# Shaping a nanobody against a carboxymuconolactone decarboxylase protein

The target is a bacterial carboxymuconolactone decarboxylase protein, or possibly one domain of it. The site is a patch of helices and adjoining loops, with exposed backbone beside small and nonpolar side chains.

Target sequence: MNAERYERGARMLAAVDGVAGLEVVETLAKSFPDFARYVVEFPFGDIYTREGLGLRERELATVAALCALGNALSQLRVHVHAALHVGCKPGEVVEVVMQMAVYAGFPAALNGLSVVREVFAETGIQLPLD

Starting nanobody: QVQLQESGGGLVQPGSSLRLSCAASGFTFEYFAMHWVRQAPGKGPEWVSSIAITNNYSNYATSVKGRFSISRDNPSKTLYLQMNSLRPEDSAVYYCAREGSTYKRPREGNFEYRGQGTQVTVSS

Predicted structure:
């Protein structure tokens, strides 16, 4: 096991998802320690550390992907918050989710907007945006 | 070990401005969202403002929106709060805080990652 890979991943996870991301992984590790390690090492240690795309762009792409999947709303919630954490503006997040109506249909986009509304309320962001 | 030290408070008249600073050490400052929280005598802590890991996005309590501005300088590991148009109800001890859980509302005790605070008193 490469301790450097895990430590690099944990730092990136904190930078992307914040303390809440670390807590989710810690909780996962209680039941599924190997999978928790994989979540830290590969997505965050190997992929997110690559220079070709910044964290803002990565989180907007992730929000799009999770919204379009349609069955990943709990992970979409995590990544809506992560997008704000890495400095995406609320308007950018809303635009990405609305765009999924074009590619994943209105049910997926409406469910995504419901997740956006919940996270925005929790963080004090008022809707509609102006 | 996480250390935060606030400064820049003082006694000022209504309508004045103050700029608070928070020097951070003991953690990788640029990876964490940061907050300002204030506590007036006899009241619980009140969230004031939050900032992402860069200056690209910040948010404010409705009571200070338009008057206060949060910012950060990641190279110098410093968080700031510019407070304009100060009112007597802004009087409090101001704390900077490193982020807590992003999926839950802040609870009492989120102060474990805060400094000793800086007093702001607004009175005629």
């Amino acid at each position: 096991m490469n301790a450097e890979r895990y430590e690099r991943g944990a730092r990136m996870l904190a930078a992307v998802d914040g303390v809440a991301g670390l807590e989710v992984v810690e909780t996962l590790a209680k039941s599924f320690p190997d999978f928790a390690r994989y979540v830290v090492e590969f997505p965050f240690g190997d992929i997110y550390t690559r220079e070709g795309l910044g964290l803002r762009e990565r989180e907007l792409a992730t929000v799009a992907a999770l919204c379009a999947l349609g069955n990943a709303l709990s992970q979409l919630r995590v990544h809506v918050h992560a997008a704000l954490h890495v400095g995406c503006k609320p308007g950018e997040v809303v635009e990405v989710v609305m765009q999924m109506a074009v590619y994943a249909g209105f049910p997926a986009a409406l469910n995504g907007l419901s997740v956006v509304r919940e996270v925005f309320a929790e963080t004090g962001i008022q809707l509609p945006l102006d | 070990q996480v250390q935060l030290q606030e400064s820049g408070g003082g006694l000022v008249q209504p309508g004045s401005s103050l700029r608070l600073s928070c020097a951070a050490s003991g953690f990788t400052f640029e990876y964490f969202a940061m907050h300002w929280v204030r506590q007036a005598p006899g009241k619980g802590p009140e969230w004031v403002s939050s900032i992402a890991i860069t200056n690209n996005y910040s948010n404010y309590a409705t009571s200070v929106k338009g008057r206060f501005s949060i910012s950060r300088d990641n190279p110098s590991k410093t968080l700031y709060l510019q407070m304009n148009s100060l009112r007597p109800e802004d009087s409090a001890v101001y704390y900077c805080a490193r982020e807590g859980s992003t999926y839950k509302r802040p609870r009492e005790g989120n102060f474990e990652y805060r400094g000793q605070g800086t007093q702001v008193t607004v009175s005629s």

Numbering is sequential along each chain, with no antibody scheme applied. Target His85 sits at the heart of the starting interface, hydrogen bonded to both CDR2 and CDR3 of the binder, while CDR1 lies against target Arg11, Ala15 and Val19. All structures and effects described here are computed predictions, plausible but untested by experiment.

## 1. R98D

Binder Arg98, in CDR3, only grazes target Val19. The R98D variant is predicted to roughly keep the affinity of the starting design, which remains the current lead. Asp98 makes no lasting contact, though binder Phe32 and Tyr57 pick up target Gly18 and Lys89. The position is probably too peripheral for its charge to matter much.

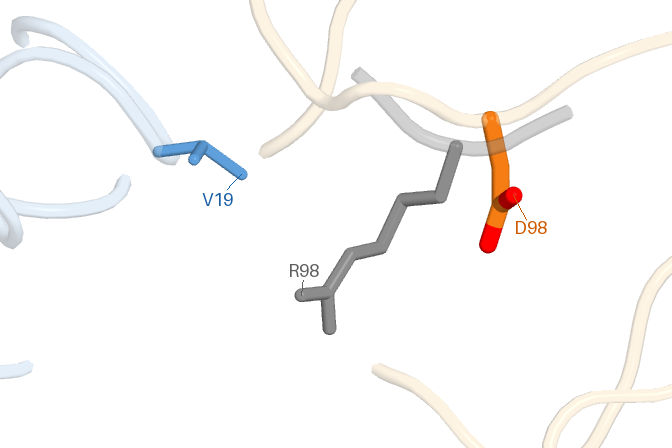
R98D near target Val19, with the old side chain in gray, the new one in orange and the target in blue. Each close-up shows one of several predicted models, with close polar atoms joined by dashes; a bond that most other predictions lack is treated as absent in the text.

## 2. I53V

Binder Ile53, in CDR2, rests against target His85 and Val86 and shares a main-chain hydrogen bond with His85. With I53V, predicted binding comes out far weaker than for the current lead. The variant cannot be placed reliably, but the missing methylene may supply packing that steadies the backbone pairing.

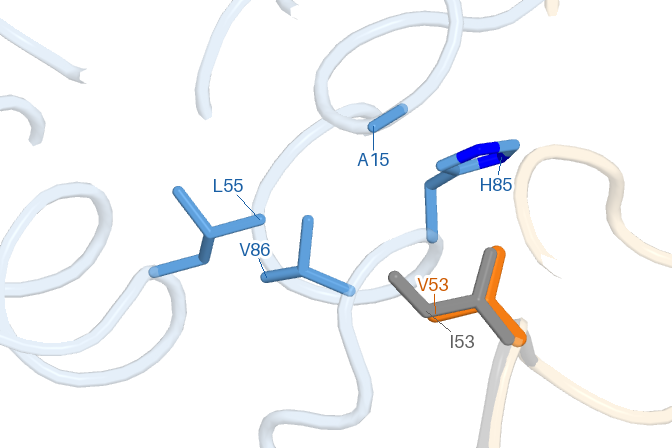
I53V with target Ala15, Leu55, His85 and Val86.

## 3. A33F, N56G and Y103F

Binder Ala33 brushes target His85, Asn56 lies on target Gly87, and Tyr103 meets target Ala20 and His81. Upon these mutations, the complex is expected to form far less readily. No dependable pose emerges. Crowding at 33, a floppier CDR2 or the lost hydroxyl could each contribute.

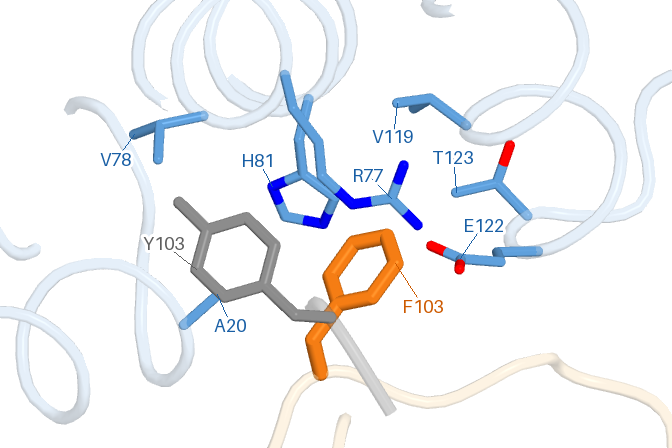
Y103F amid target residues including Ala20, Val78 and His81.

## 4. F32T, I53V and Y103M

Binder Phe32 covers target Val19, Ile53 holds target His85 and Val86, and Tyr103 contacts target Ala20 and His81. Edited this way, the binder is predicted to bind far less strongly. Its placement is uncertain. I53V is about as damaging alone, so we learn little about the other two mutations.

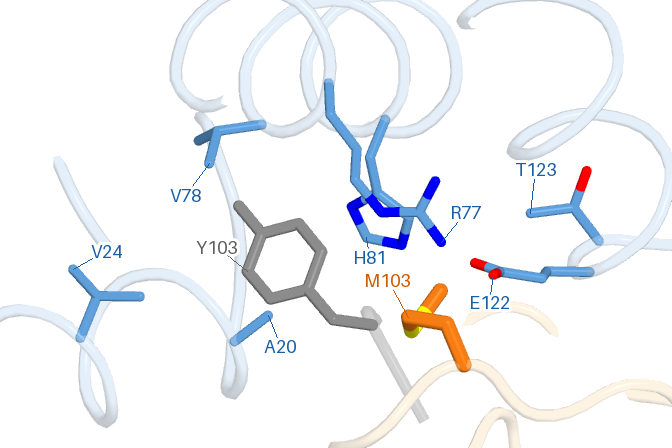
Y103M with nearby target residues, among them Ala20, Val24 and His81.

## 5. Y103M

Here only Tyr103 changes, the binder's CDR3 ring against target Ala20 and His81. The Y103M variant is expected to keep about the affinity of the current lead and is not carried forward. Met103 moves to target Leu84, binder Lys104 takes over at target His81, and binder Glu99 loses its hydrogen bond to target His85. The new packing seems to offset the losses.

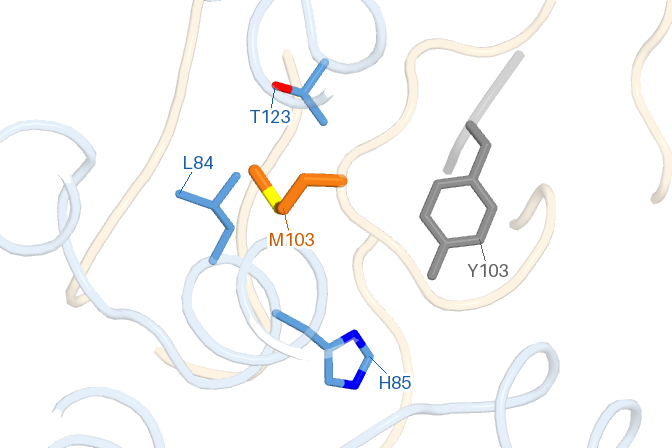
Y103M with target Leu84, His85 and Thr123, the old binder superposed on the new pose.

## 6. N59T, R98Y and E99Q

Binder Asn59 hydrogen bonds to the backbone of target Gly124, Arg98 skims target Val19, and Glu99 hydrogen bonds to target His85. With these mutations, computed binding comes out far weaker. There is no trustworthy pose to inspect, but altering both hydrogen-bonding side chains at once is a plausible cause.

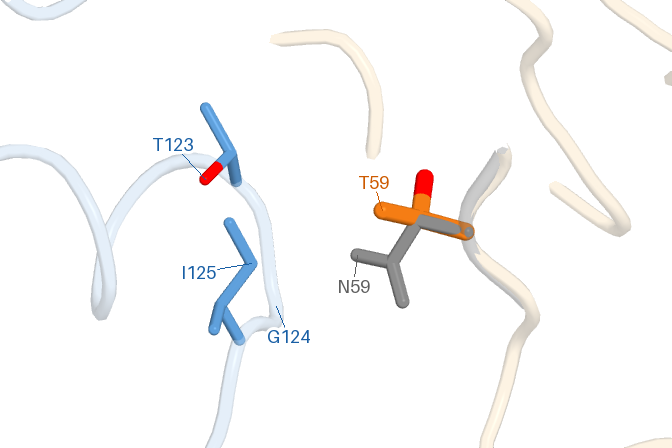
N59T with target Thr123, Gly124 and Ile125, the variant superposed on the earlier design's pose.

## 7. E99L

Binder Glu99, the CDR3 partner of target His85, now changes alone. Upon E99L, the modelled complex forms far less readily. Its geometry is unresolved, but leucine's side chain cannot accept a hydrogen bond and probably leaves the histidine without a polar partner.

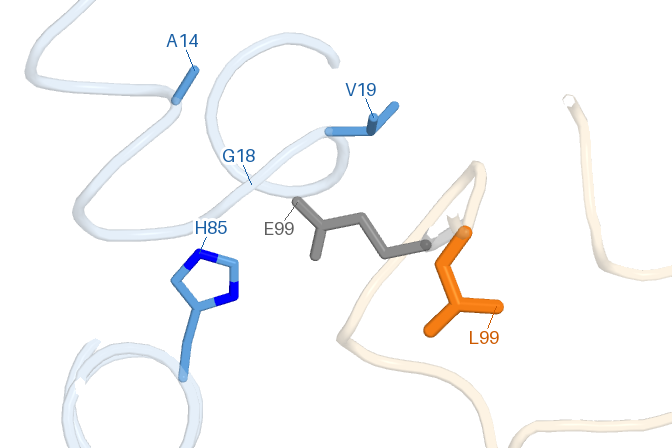
E99L with target Ala14, Gly18, Val19 and His85.

## 8. A52I, N59L and S101R

Binder Ala52 sits against target His85, Asn59 bonds to target Gly124, and Ser101 lightly touches target Val19, Ala20 and Glu23. So edited, the nanobody is expected to bind far less strongly. No convincing arrangement is found. Added bulk at 52 or 101 could be responsible, as could losing the amide at 59.

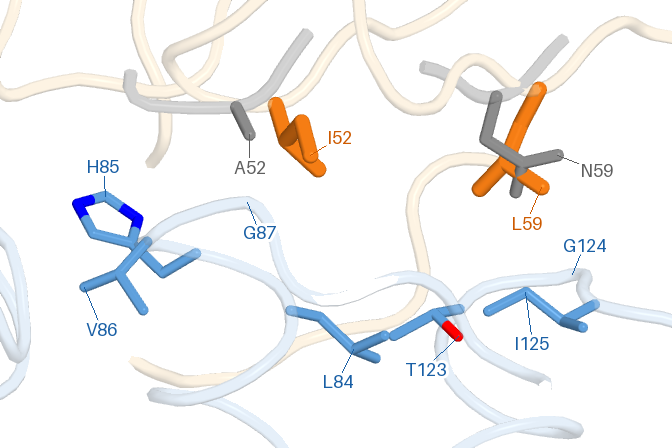
A52I and N59L with target Leu84 to Gly87 and Thr123 to Ile125.

## 9. F32M, A52Q and N59S

Binder Phe32, Ala52 and Asn59 engage target Val19, His85 and Gly124, respectively. This variant is predicted to lose affinity for the target. The pose is again doubtful. Glutamine may be too large at 52, or serine too short at 59, but neither is tested alone.

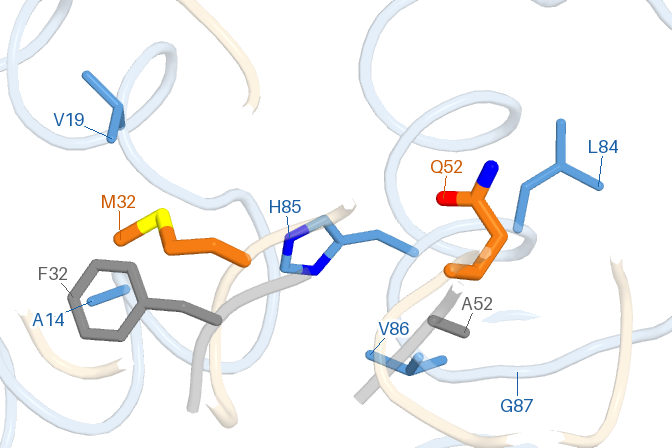
A52Q and F32M with target Ala14, Val19 and Leu84 to Gly87.

## 10. A33I, Y57F and T102S

Binder Ala33 just reaches target His85, Tyr57 spreads over target Leu84, Gly87, Pro90 and Ile125, and Thr102 has no stable partner. With these mutations, predicted binding comes out far weaker. Without a reliable pose we can only guess, for instance that a β-branched residue fits poorly at 33.

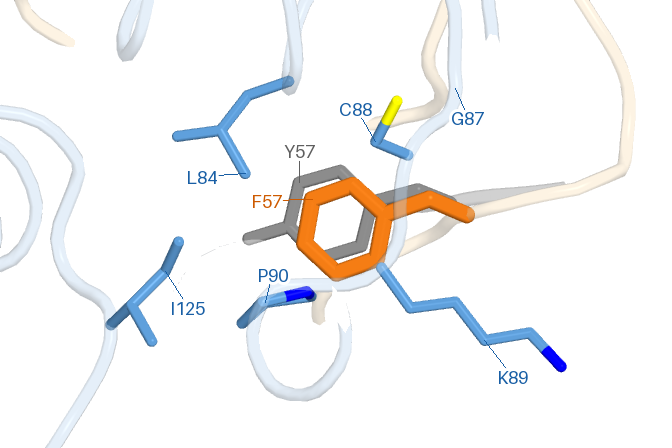
Y57F with target residues including Leu84, Gly87, Pro90 and Ile125.

## 11. T28D

Binder Thr28, in CDR1, makes no sustained contact with the target. Upon T28D, the complex is predicted to form far more readily, and this variant becomes the current lead. Asp28 has no steady partner either, although binder Ser101 now settles against target Glu23. The contacts do not explain so large a gain; longer-range attraction to target Arg11 is one possibility.

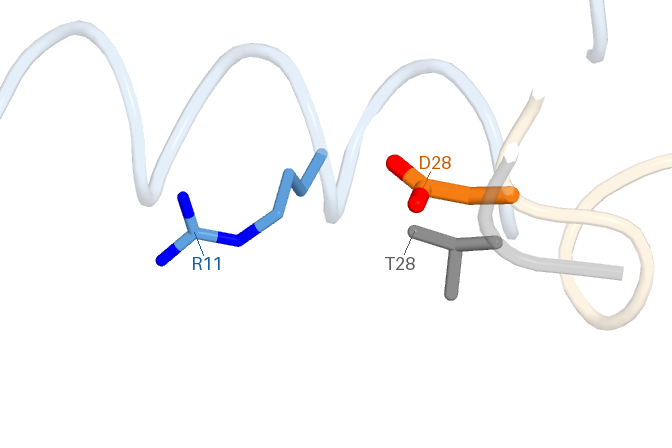
T28D with target Arg11.

## 12. A33M, T54N and Y57F

In the current lead, binder Ala33 and Thr54 graze target His85 and Val86, while Tyr57 covers target Leu84, Gly87 and Pro90. With these mutations added, the nanobody is predicted to bind more strongly and becomes the current lead.

Met33 presses against target His85, Asn54 hydrogen bonds to the backbone of target Val86, and Phe57 keeps the tyrosine's contacts while adding target Ile125. Binder Asn59 also meets Ile125, and binder Arg105 lets go of target Thr123. Fuller packing and the new bond probably help, though no single mutation can be credited. Since Y57F is accommodated here, suspicion in variant 10 shifts toward its companions.

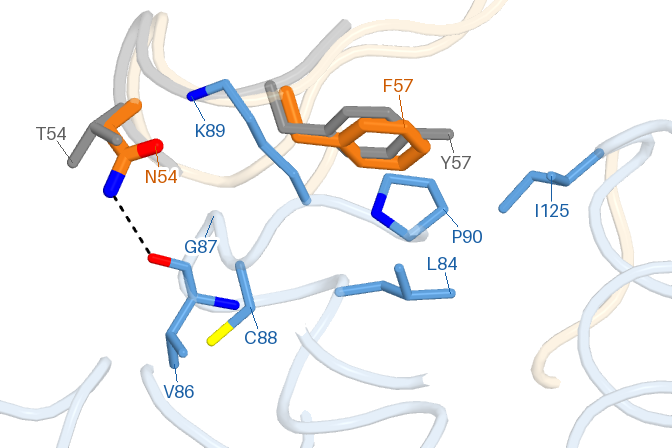
Y57F and T54N with target residues including Leu84, Val86, Pro90 and Ile125.

## 13. E112D

Binder Glu112, late in CDR3, has no persistent target contact. The E112D variant is predicted to lose a great deal of affinity relative to the current lead. Asp112 brushes target Val19. Binder Glu99 abandons target Gly18, Val19 and His85 to bond with target His81, and binder Tyr31 gains a backbone hydrogen bond with His85. Glu112 may therefore support the loop shape that positions Glu99.

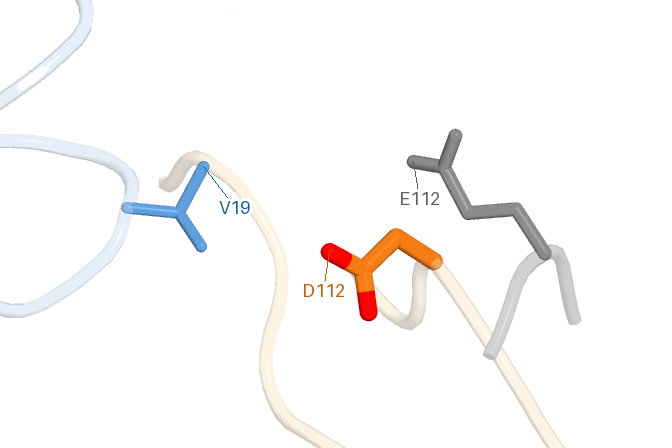
E112D with target Val19.

## 14. Y31R

Binder Tyr31, in CDR1, lies along target Arg11, Ala14 and Ala15. With Y31R, modelled binding comes out about equal to that of the current lead, which is retained. Arg31 keeps contact with Ala15 but brings its positive charge near Arg11. Solvent may soften that repulsion, and the ring appears dispensable.

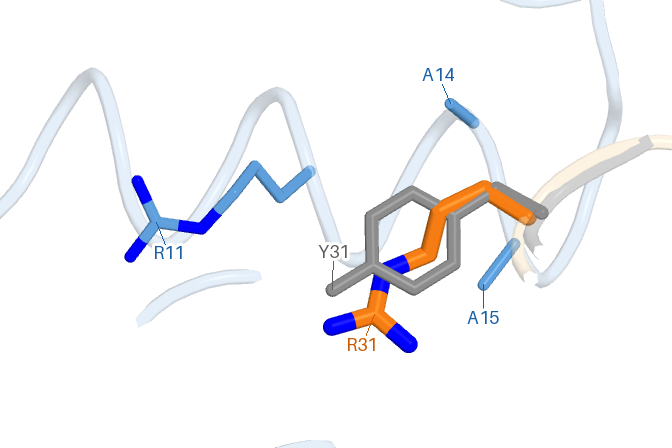
Y31R with target Arg11, Ala14 and Ala15.

## 15. Y31I, R98L and T102V

Binder Tyr31 contacts target Arg11, Ala14 and Ala15, while Arg98 and Thr102 skim target Val19 and Ala20. Edited this way, the binder is expected to bind less strongly, so the current lead stands. Ile31 retains Arg11 and Ala15 and adds a backbone hydrogen bond with target His85, while Leu98 and Val102 make no lasting contact. Binder Asp28 and Glu30 form salt bridges with Arg11, but binder Glu99 loses target Gly18, Val19 and His85, which may outweigh those gains.

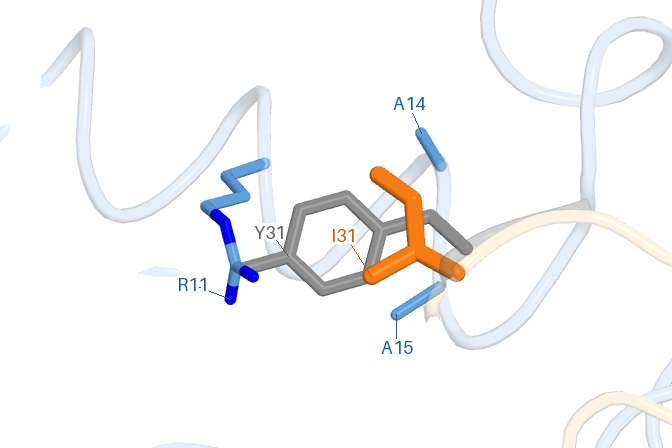
Y31I with target Arg11, Ala14 and Ala15.

## The best design and what the target wants

The best design is variant 12, carrying T28D, A33M, T54N and Y57F. It is predicted to bind far more strongly than the start, and its interface is modelled with confidence.

Final sequence: QVQLQESGGGLVQPGSSLRLSCAASGFDFEYFMMHWVRQAPGKGPEWVSSIAINNNFSNYATSVKGRFSISRDNPSKTLYLQMNSLRPEDSAVYYCAREGSTYKRPREGNFEYRGQGTQVTVSS

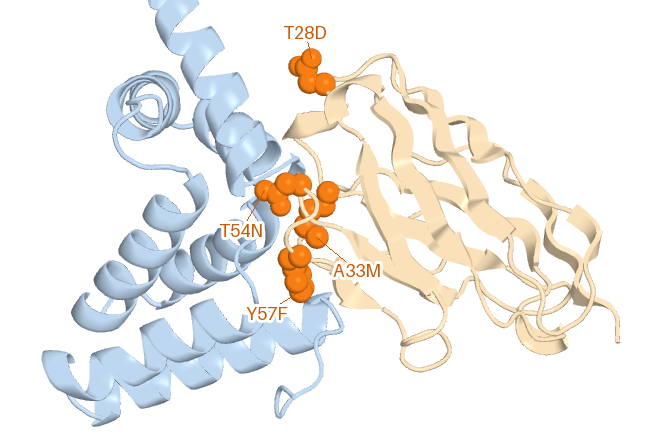
The whole final complex, with the target in pale blue, the binder in pale orange and the side chains that differ from the start as orange spheres.

The predictions favor a binder that surrounds target His85, with isoleucine at 53 for packing and backbone pairing and glutamate at 99 as a polar partner. Losing the Glu99 hydrogen bond accompanies weaker predicted binding, except with Y103M, where CDR3 repacks. Methionine at 33, asparagine at 54 and phenylalanine at 57 are favored as a set, offering nonpolar surface to the target's side chains and an amide to its exposed backbone. Phe32, a small Ala52 and the backbone-bonding Asn59 are sensible to keep in the binder, although they are only changed in combination.

Away from direct contact, the predictions strongly favor aspartate over threonine at binder position 28 and glutamate over aspartate at 112. Y31R, R98D and Y103M are each tolerated without clear benefit. The changes to avoid are a nonpolar residue at 99 and a shorter side chain at 53 or 112, where losing a single methylene sharply weakens predicted binding.